Client: The target is a DUF4325 domain-containing protein: MSNKVICIAKNYSDTPAGRYYSDGSFSGERFREEFLYPALKDNEHVEINLDGTLGLGSSFLEEAFGGLIREKGMCLDDIKMKLEIISQRAVYKNRIWEYLEEAQLEKDR

The starting nanobody is: QLQLVESGGGLVQAGGSMRLSCAASRNIDDYVVGWHRQAPGKQRELVAKIYLDRTYYADSVKGRFTISRDNTKNTVYLQMNSLKVEDTAVYYCAAFLAGKSDRYWGQGTQVTVSS

Backbone model:
């Protein structure tokens, strides 16, 4: 497959929260491990749609996306090639990319 | 604010070659630029994309199509060789800014491969 779409609100939870598996059923770690990373590994393009969630906390977003680099060893340029974030709220898109850039900077240190 | 204009489409015989161009209205060095196509009655599909020194190709075109870019002209090319009738489609250029998720589309160029 060359293209995958994941809607967090529909395919995961409309109330995702928490960082690690131990924080609840719809954490950032679980989303990364079970949905996001497999999609990026198996597809040439991945769209993540954030619309429909009741809110997205920094721990959820940083663990799900920053963890692609920190925990799964992906590099920022490969993620930029594959990943597109769809959101009516630009703040969430900007925050995700900031977390990814920060994780890459830490990895390069 | 980014405009994309495709050119180079037309009629070609099977086995032939054609080059599509996607001219951008401004610098696209940091963009992921791709070619998509939509055949009659089918969904739009990703054909190829390029970002920095990275390229990807759909399995159906791998080895026959080559994507490249000339950043001095803000232009991305799709070289299509060994064309088949099933390559007939409207080809669209798309770009999104790496690190941001705004996506821009061109209006498309028709490629028709005759037997």

Consultant: All structures and binding effects here come from computer predictions, not laboratory measurements.

Client: Numbering each chain sequentially, would the binder swap F96->H count as affinity-maturing?

Consultant: No, it erodes predicted affinity. F96, in CDR3, rests against the target's H45, and with histidine the binder cannot be placed reliably. A smaller, more polar ring probably suits this spot less well.

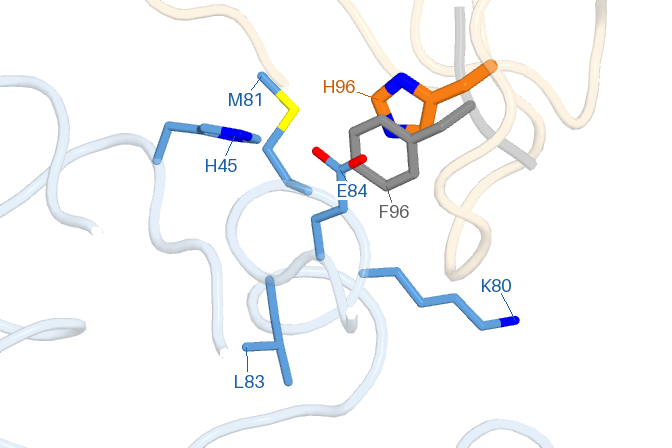
F96->H with the old side chain gray, the new one orange, and target residues H45, K80, M81, L83 and E84 blue. Here and below, any dashes link polar atoms that lie close in one sampled model; the text counts only contacts that most of the models share.

Client: If V32->I were the only difference from the parent, the best design so far, would binding stay the same?

Consultant: Yes, predicted binding is about the same, so the parent stays. In CDR1, valine grazes the target's K80 and M81, and isoleucine only K80. The binder shifts, gaining a hydrogen bond from its Y51 to target D77 but losing contacts that include its R54 salt bridge to D77. These changes may cancel.

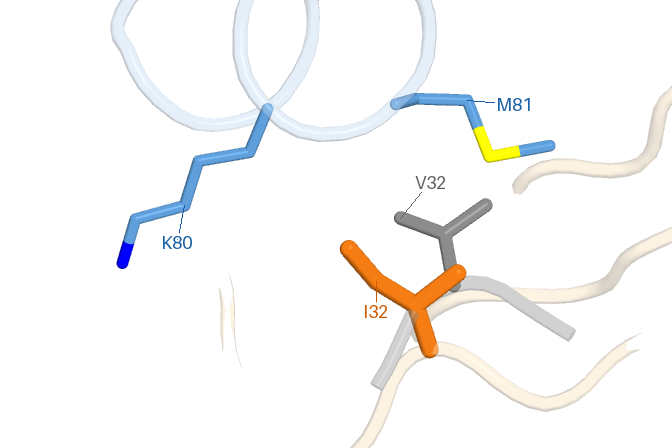
V32->I beside target K80 and M81.

Client: Does V32->M tend to improve or spoil binding?

Consultant: It tends to spoil it in the predictions. Valine's light touch on target K80 and M81 gives way to an uncertain binding position. Perhaps this site accepts compact, branched side chains more readily than long ones.

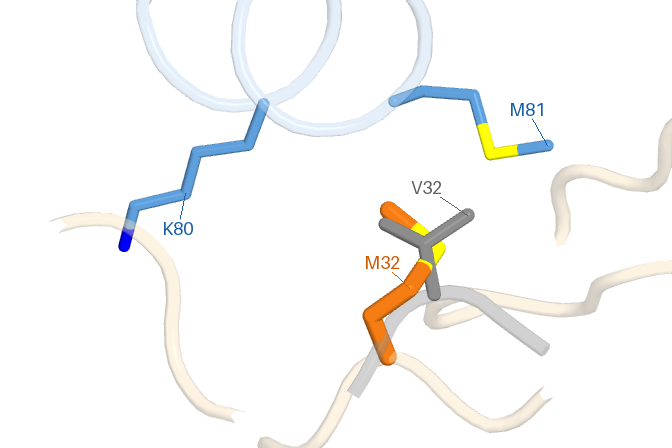
V32->M beside target K80 and M81.

Client: Should I expect R54->N to boost binding?

Consultant: No, expect a decline. R54, in CDR2, lies against the target's D77 and M81 and forms salt bridges with D77 and D78. The asparagine design has no dependable placement, plausibly because it lacks the charge and reach for that acidic pair.

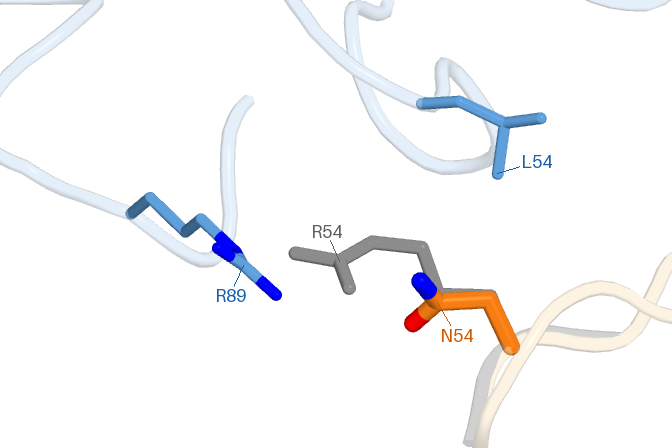
R54->N with target L54 and R89, the old binder overlaid on the new pose.

Client: Would G99->K be an affinity-maturing change?

Consultant: Yes, predicted affinity rises, and this design becomes the parent. The CDR3 glycine only brushes target K80 and W97. Lysine lies against W97 and forms a salt bridge with target E101, so both its hydrocarbon stem and its charged tip appear useful. The binder's F96 also gains contact with target E84.

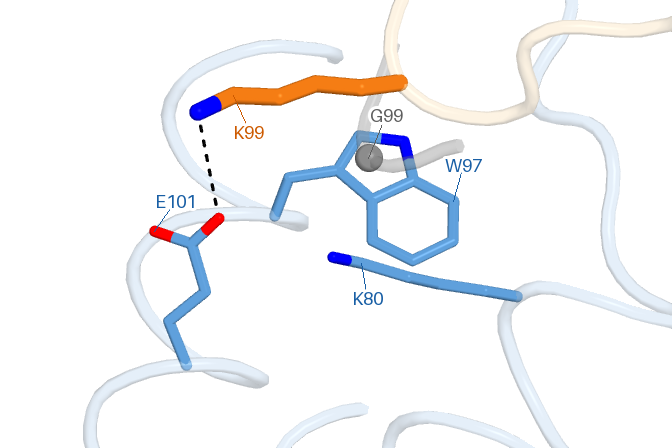
G99->K among target K80, W97 and E101.

Client: With R54->Y as the only difference, would binding hold steady?

Consultant: No, it is predicted to fall sharply. Arginine pairs with target D77 and D78, whereas tyrosine yields no convincing complex. Bulk apparently cannot replace positive charge here.

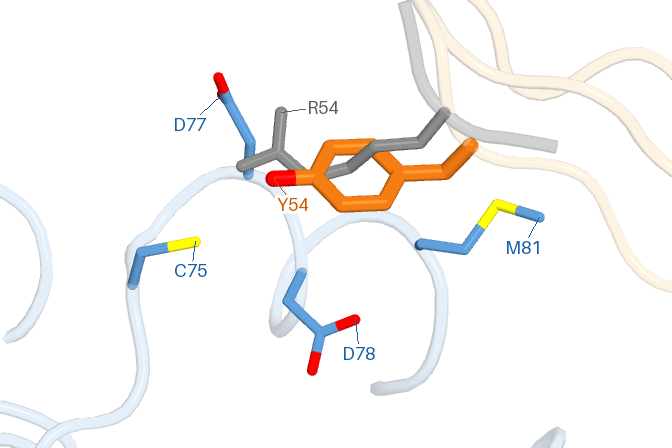
R54->Y near target C75, D77, D78 and M81.

Client: Could you tell me whether R103->Q improves or spoils binding?

Consultant: It seems to do neither in the predictions, so R103 stays. This CDR3 arginine hydrogen-bonds to target H45 and pairs with E84, while glutamine makes no lasting contact. The binder shifts and loses some other contacts, but its L46 and K49 gain contacts with H45, which may compensate.

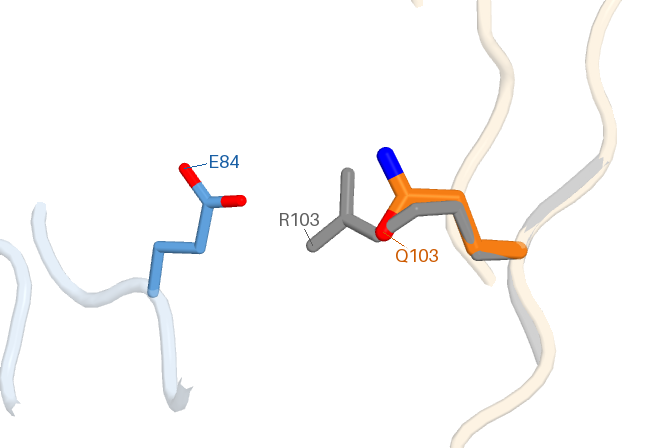
R103->Q with target E84, the old binder overlaid on the new pose.

Client: Should I expect a boost from V32->Y together with Y51->A?

Consultant: No, expect a steep decline. In the parent, V32 touches target M81, and Y51 in CDR2 covers the target's helical D77, K80 and M81. The new design finds no reliable fit. Losing one ring could leave a gap and adding another could crowd the site, but neither swap can be blamed alone.

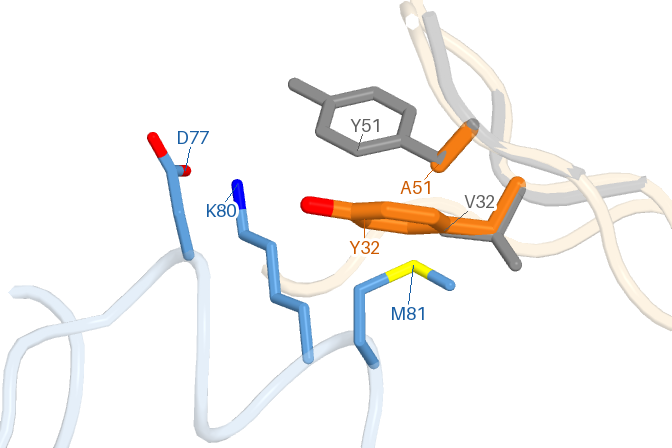
V32->Y and Y51->A with target D77, K80 and M81, the old binder overlaid on the new pose.

Client: Does S101->R mature affinity?

Consultant: No, it greatly erodes predicted affinity. S101, in CDR3, touches target E84 and hydrogen-bonds to the backbone of I85. Arginine lies against target I86 instead. It may be too long for serine's close fit, and new contacts elsewhere, including a salt bridge from binder R103 to target E47, do not make up the loss.

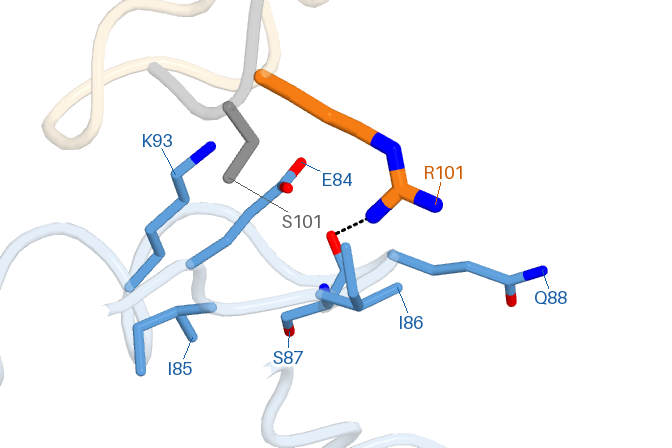
S101->R among target E84, I85, I86, S87, Q88 and K93.

Client: If only Y51->W changed, would binding remain the same?

Consultant: No, modelled binding drops a long way. Tyrosine fits against target D77, K80 and M81, but tryptophan leaves the binder's position unresolved. Being aromatic is apparently not enough, and the larger ring may not fit.

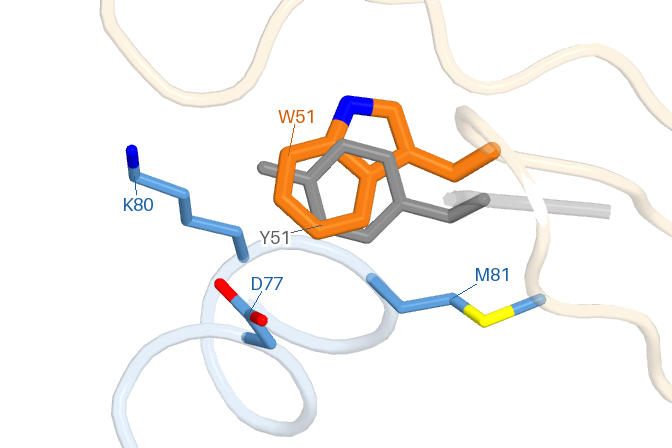
Y51->W beside target D77, K80 and M81.

Client: Is F96->Q likely to improve binding or spoil it?

Consultant: It is predicted to spoil it badly. The parent's F96 sits against target H45 and E84, and glutamine gives no trustworthy arrangement. Together with the histidine result, this suggests a preference for a nonpolar side chain.

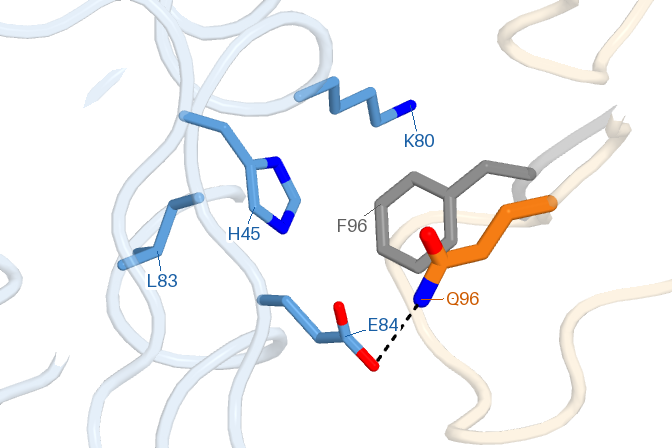
F96->Q near target H45, K80, L83 and E84.

Client: Should L52->R with D102->L boost binding?

Consultant: Yes, a boost is predicted, and both swaps join the parent. In CDR2, L52 merely touches target D77, whereas arginine forms a salt bridge with it. Position 102, in CDR3, has no stable target contact before or after. Binder S101 gains contact with target K93, while binder F96 and R103 let go of H45. The new charge pair is a plausible cause, but neither swap is seen alone.

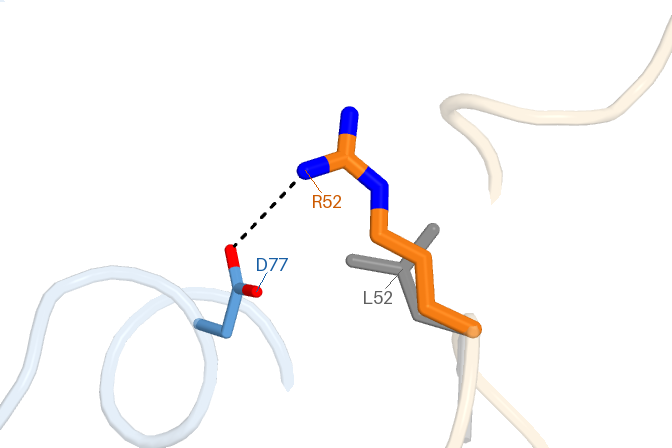
L52->R beside target D77.

Client: Would you call Y51->D affinity-maturing?

Consultant: No, computed affinity falls heavily. The ring that covers target D77, K80 and M81 is gone, and no clear binding mode emerges. Aspartate offers little packing surface and may be repelled by D77.

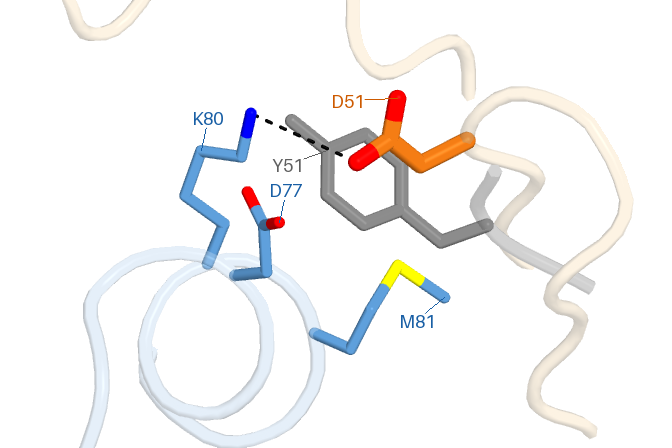
Y51->D beside target D77, K80 and M81.

Client: Would binding stay the same with Y56->F alone?

Consultant: Yes, it is expected to stay about level, and the parent keeps Y56. Either ring at this CDR2 position rests on the target's loop residue E44, so the hydroxyl seems to add little.

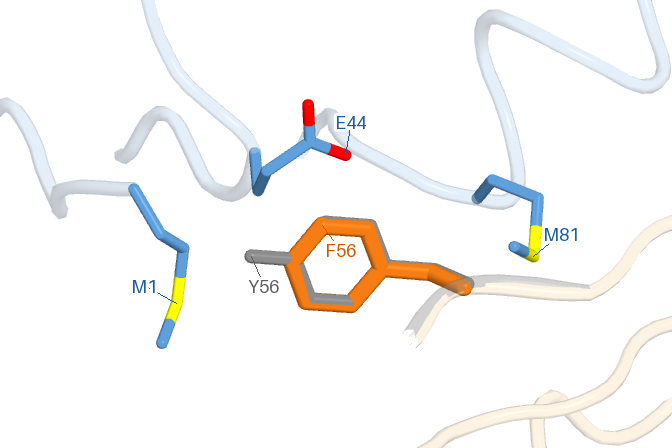
Y56->F near target M1, E44 and M81.

Client: Does the reversal K99->G tend to help or harm binding?

Consultant: It harms predicted binding, so lysine stays. Glycine loses the salt bridge to target E101 and only skims W97, which supports the idea that lysine's side chain supplies the earlier gain.

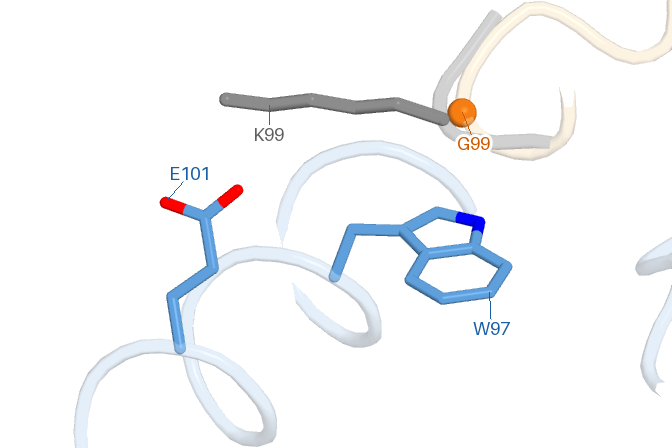
K99->G beside target W97 and E101.

Client: Can I expect A98->S to strengthen binding?

Consultant: Yes, a gain is predicted, making this design the parent. In CDR3, A98 touches target W97 and hydrogen-bonds to it through the backbone. Serine nestles against target K80 and W97 and hydrogen-bonds to E101.

The binder also shifts: its V32 meets target K80, and its L46 and K49 engage H45, while its R52 and R54 lose their salt bridges to D77. The benefit may come from the added hydroxyl, the new seating or both.

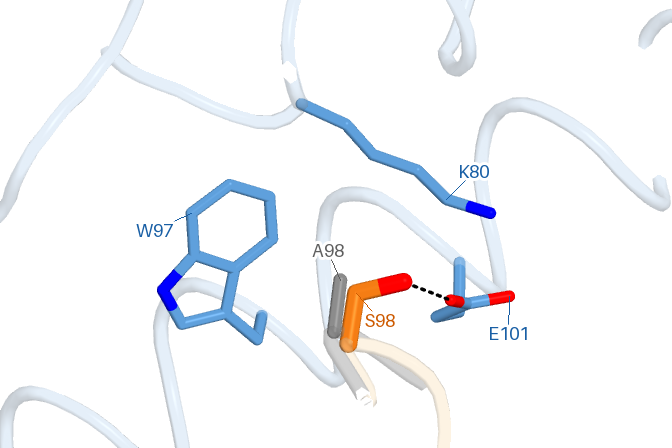
A98->S with target K80, W97 and E101, the old binder overlaid on the new pose.

Client: Would S98->E count as maturing affinity?

Consultant: No, it severely erodes predicted affinity. Glutamate still touches target W97, but loses the hydrogen bond to E101 and sits near the target's E84, where like charges probably repel. The binder moves, and its Y51 loses a hydrogen bond to target D77.

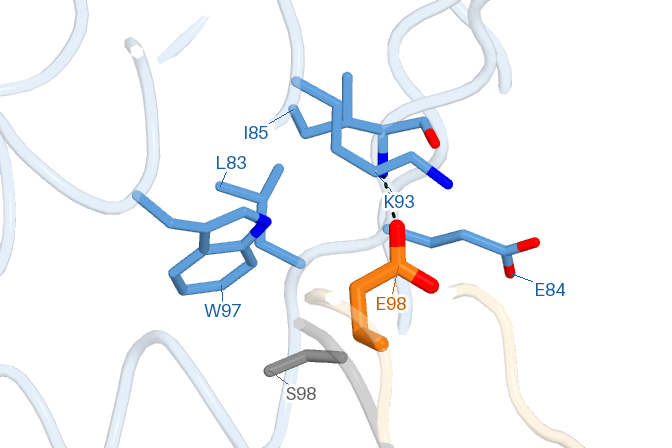
S98->E with target L83, E84, I85, K93 and W97, the old binder overlaid on the new pose.

Client: If R54->N were the only change to this parent, would binding be unchanged?

Consultant: No, a large decrease is predicted. Arginine touches target D77 and M81 and forms a salt bridge with D78, while asparagine keeps only the M81 contact. Again, a long, positive side chain seems important.

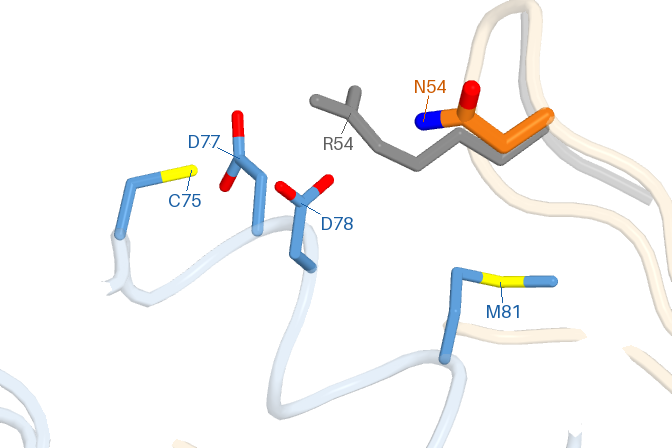
R54->N near target C75, D77, D78 and M81.

Client: Which design comes out best overall?

Consultant: The one carrying L52->R, A98->S, G99->K and D102->L. Its predicted binding is far better than the starting design's, and its interface is modelled with confidence.

Its sequence is: QLQLVESGGGLVQAGGSMRLSCAASRNIDDYVVGWHRQAPGKQRELVAKIYRDRTYYADSVKGRFTISRDNTKNTVYLQMNSLKVEDTAVYYCAAFLSKKSLRYWGQGTQVTVSS

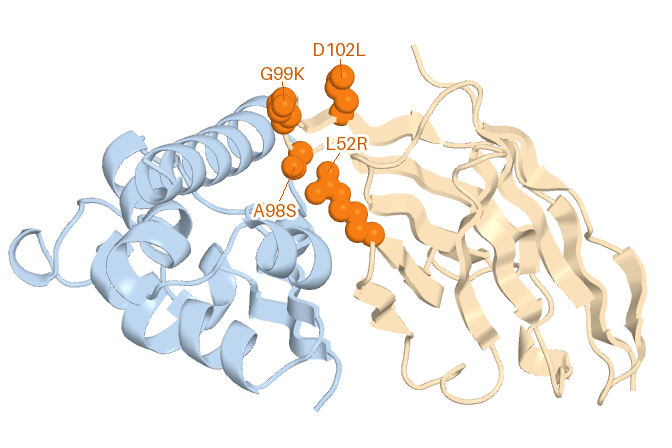
The whole final complex, with the target pale blue, the binder pale orange and side chains that differ from the start as orange spheres.

Client: So what does this target want from a binder?

Consultant: The predictions favor a grip on two helical patches. At the target's D77, D78, K80 and M81, they favor tyrosine at binder position 51 for packing and hydrogen bonds, and arginine at 54 for its charge. Binder K49 also holds target M81 and H45, though no swap tests it.

At the target's W97 and E101, they favor a CDR3 with nonpolar phenylalanine at 96, a small hydrogen-bonding serine at 98 and lysine at 99. Serine also suits binder position 101, where it finally meets target N94 and W97. The binder's R52 and L102 are supported only as a pair. Neither its R52 nor its K99 keeps a salt bridge in the final model, where K99 reaches target E101 through a backbone hydrogen bond.

The predictions tolerate isoleucine at binder position 32, phenylalanine at 56 and glutamine at 103. They argue against methionine at 32, tryptophan or aspartate at 51, uncharged replacements at 54, polar ones at 96, an acid at 98, glycine at 99 and arginine at 101.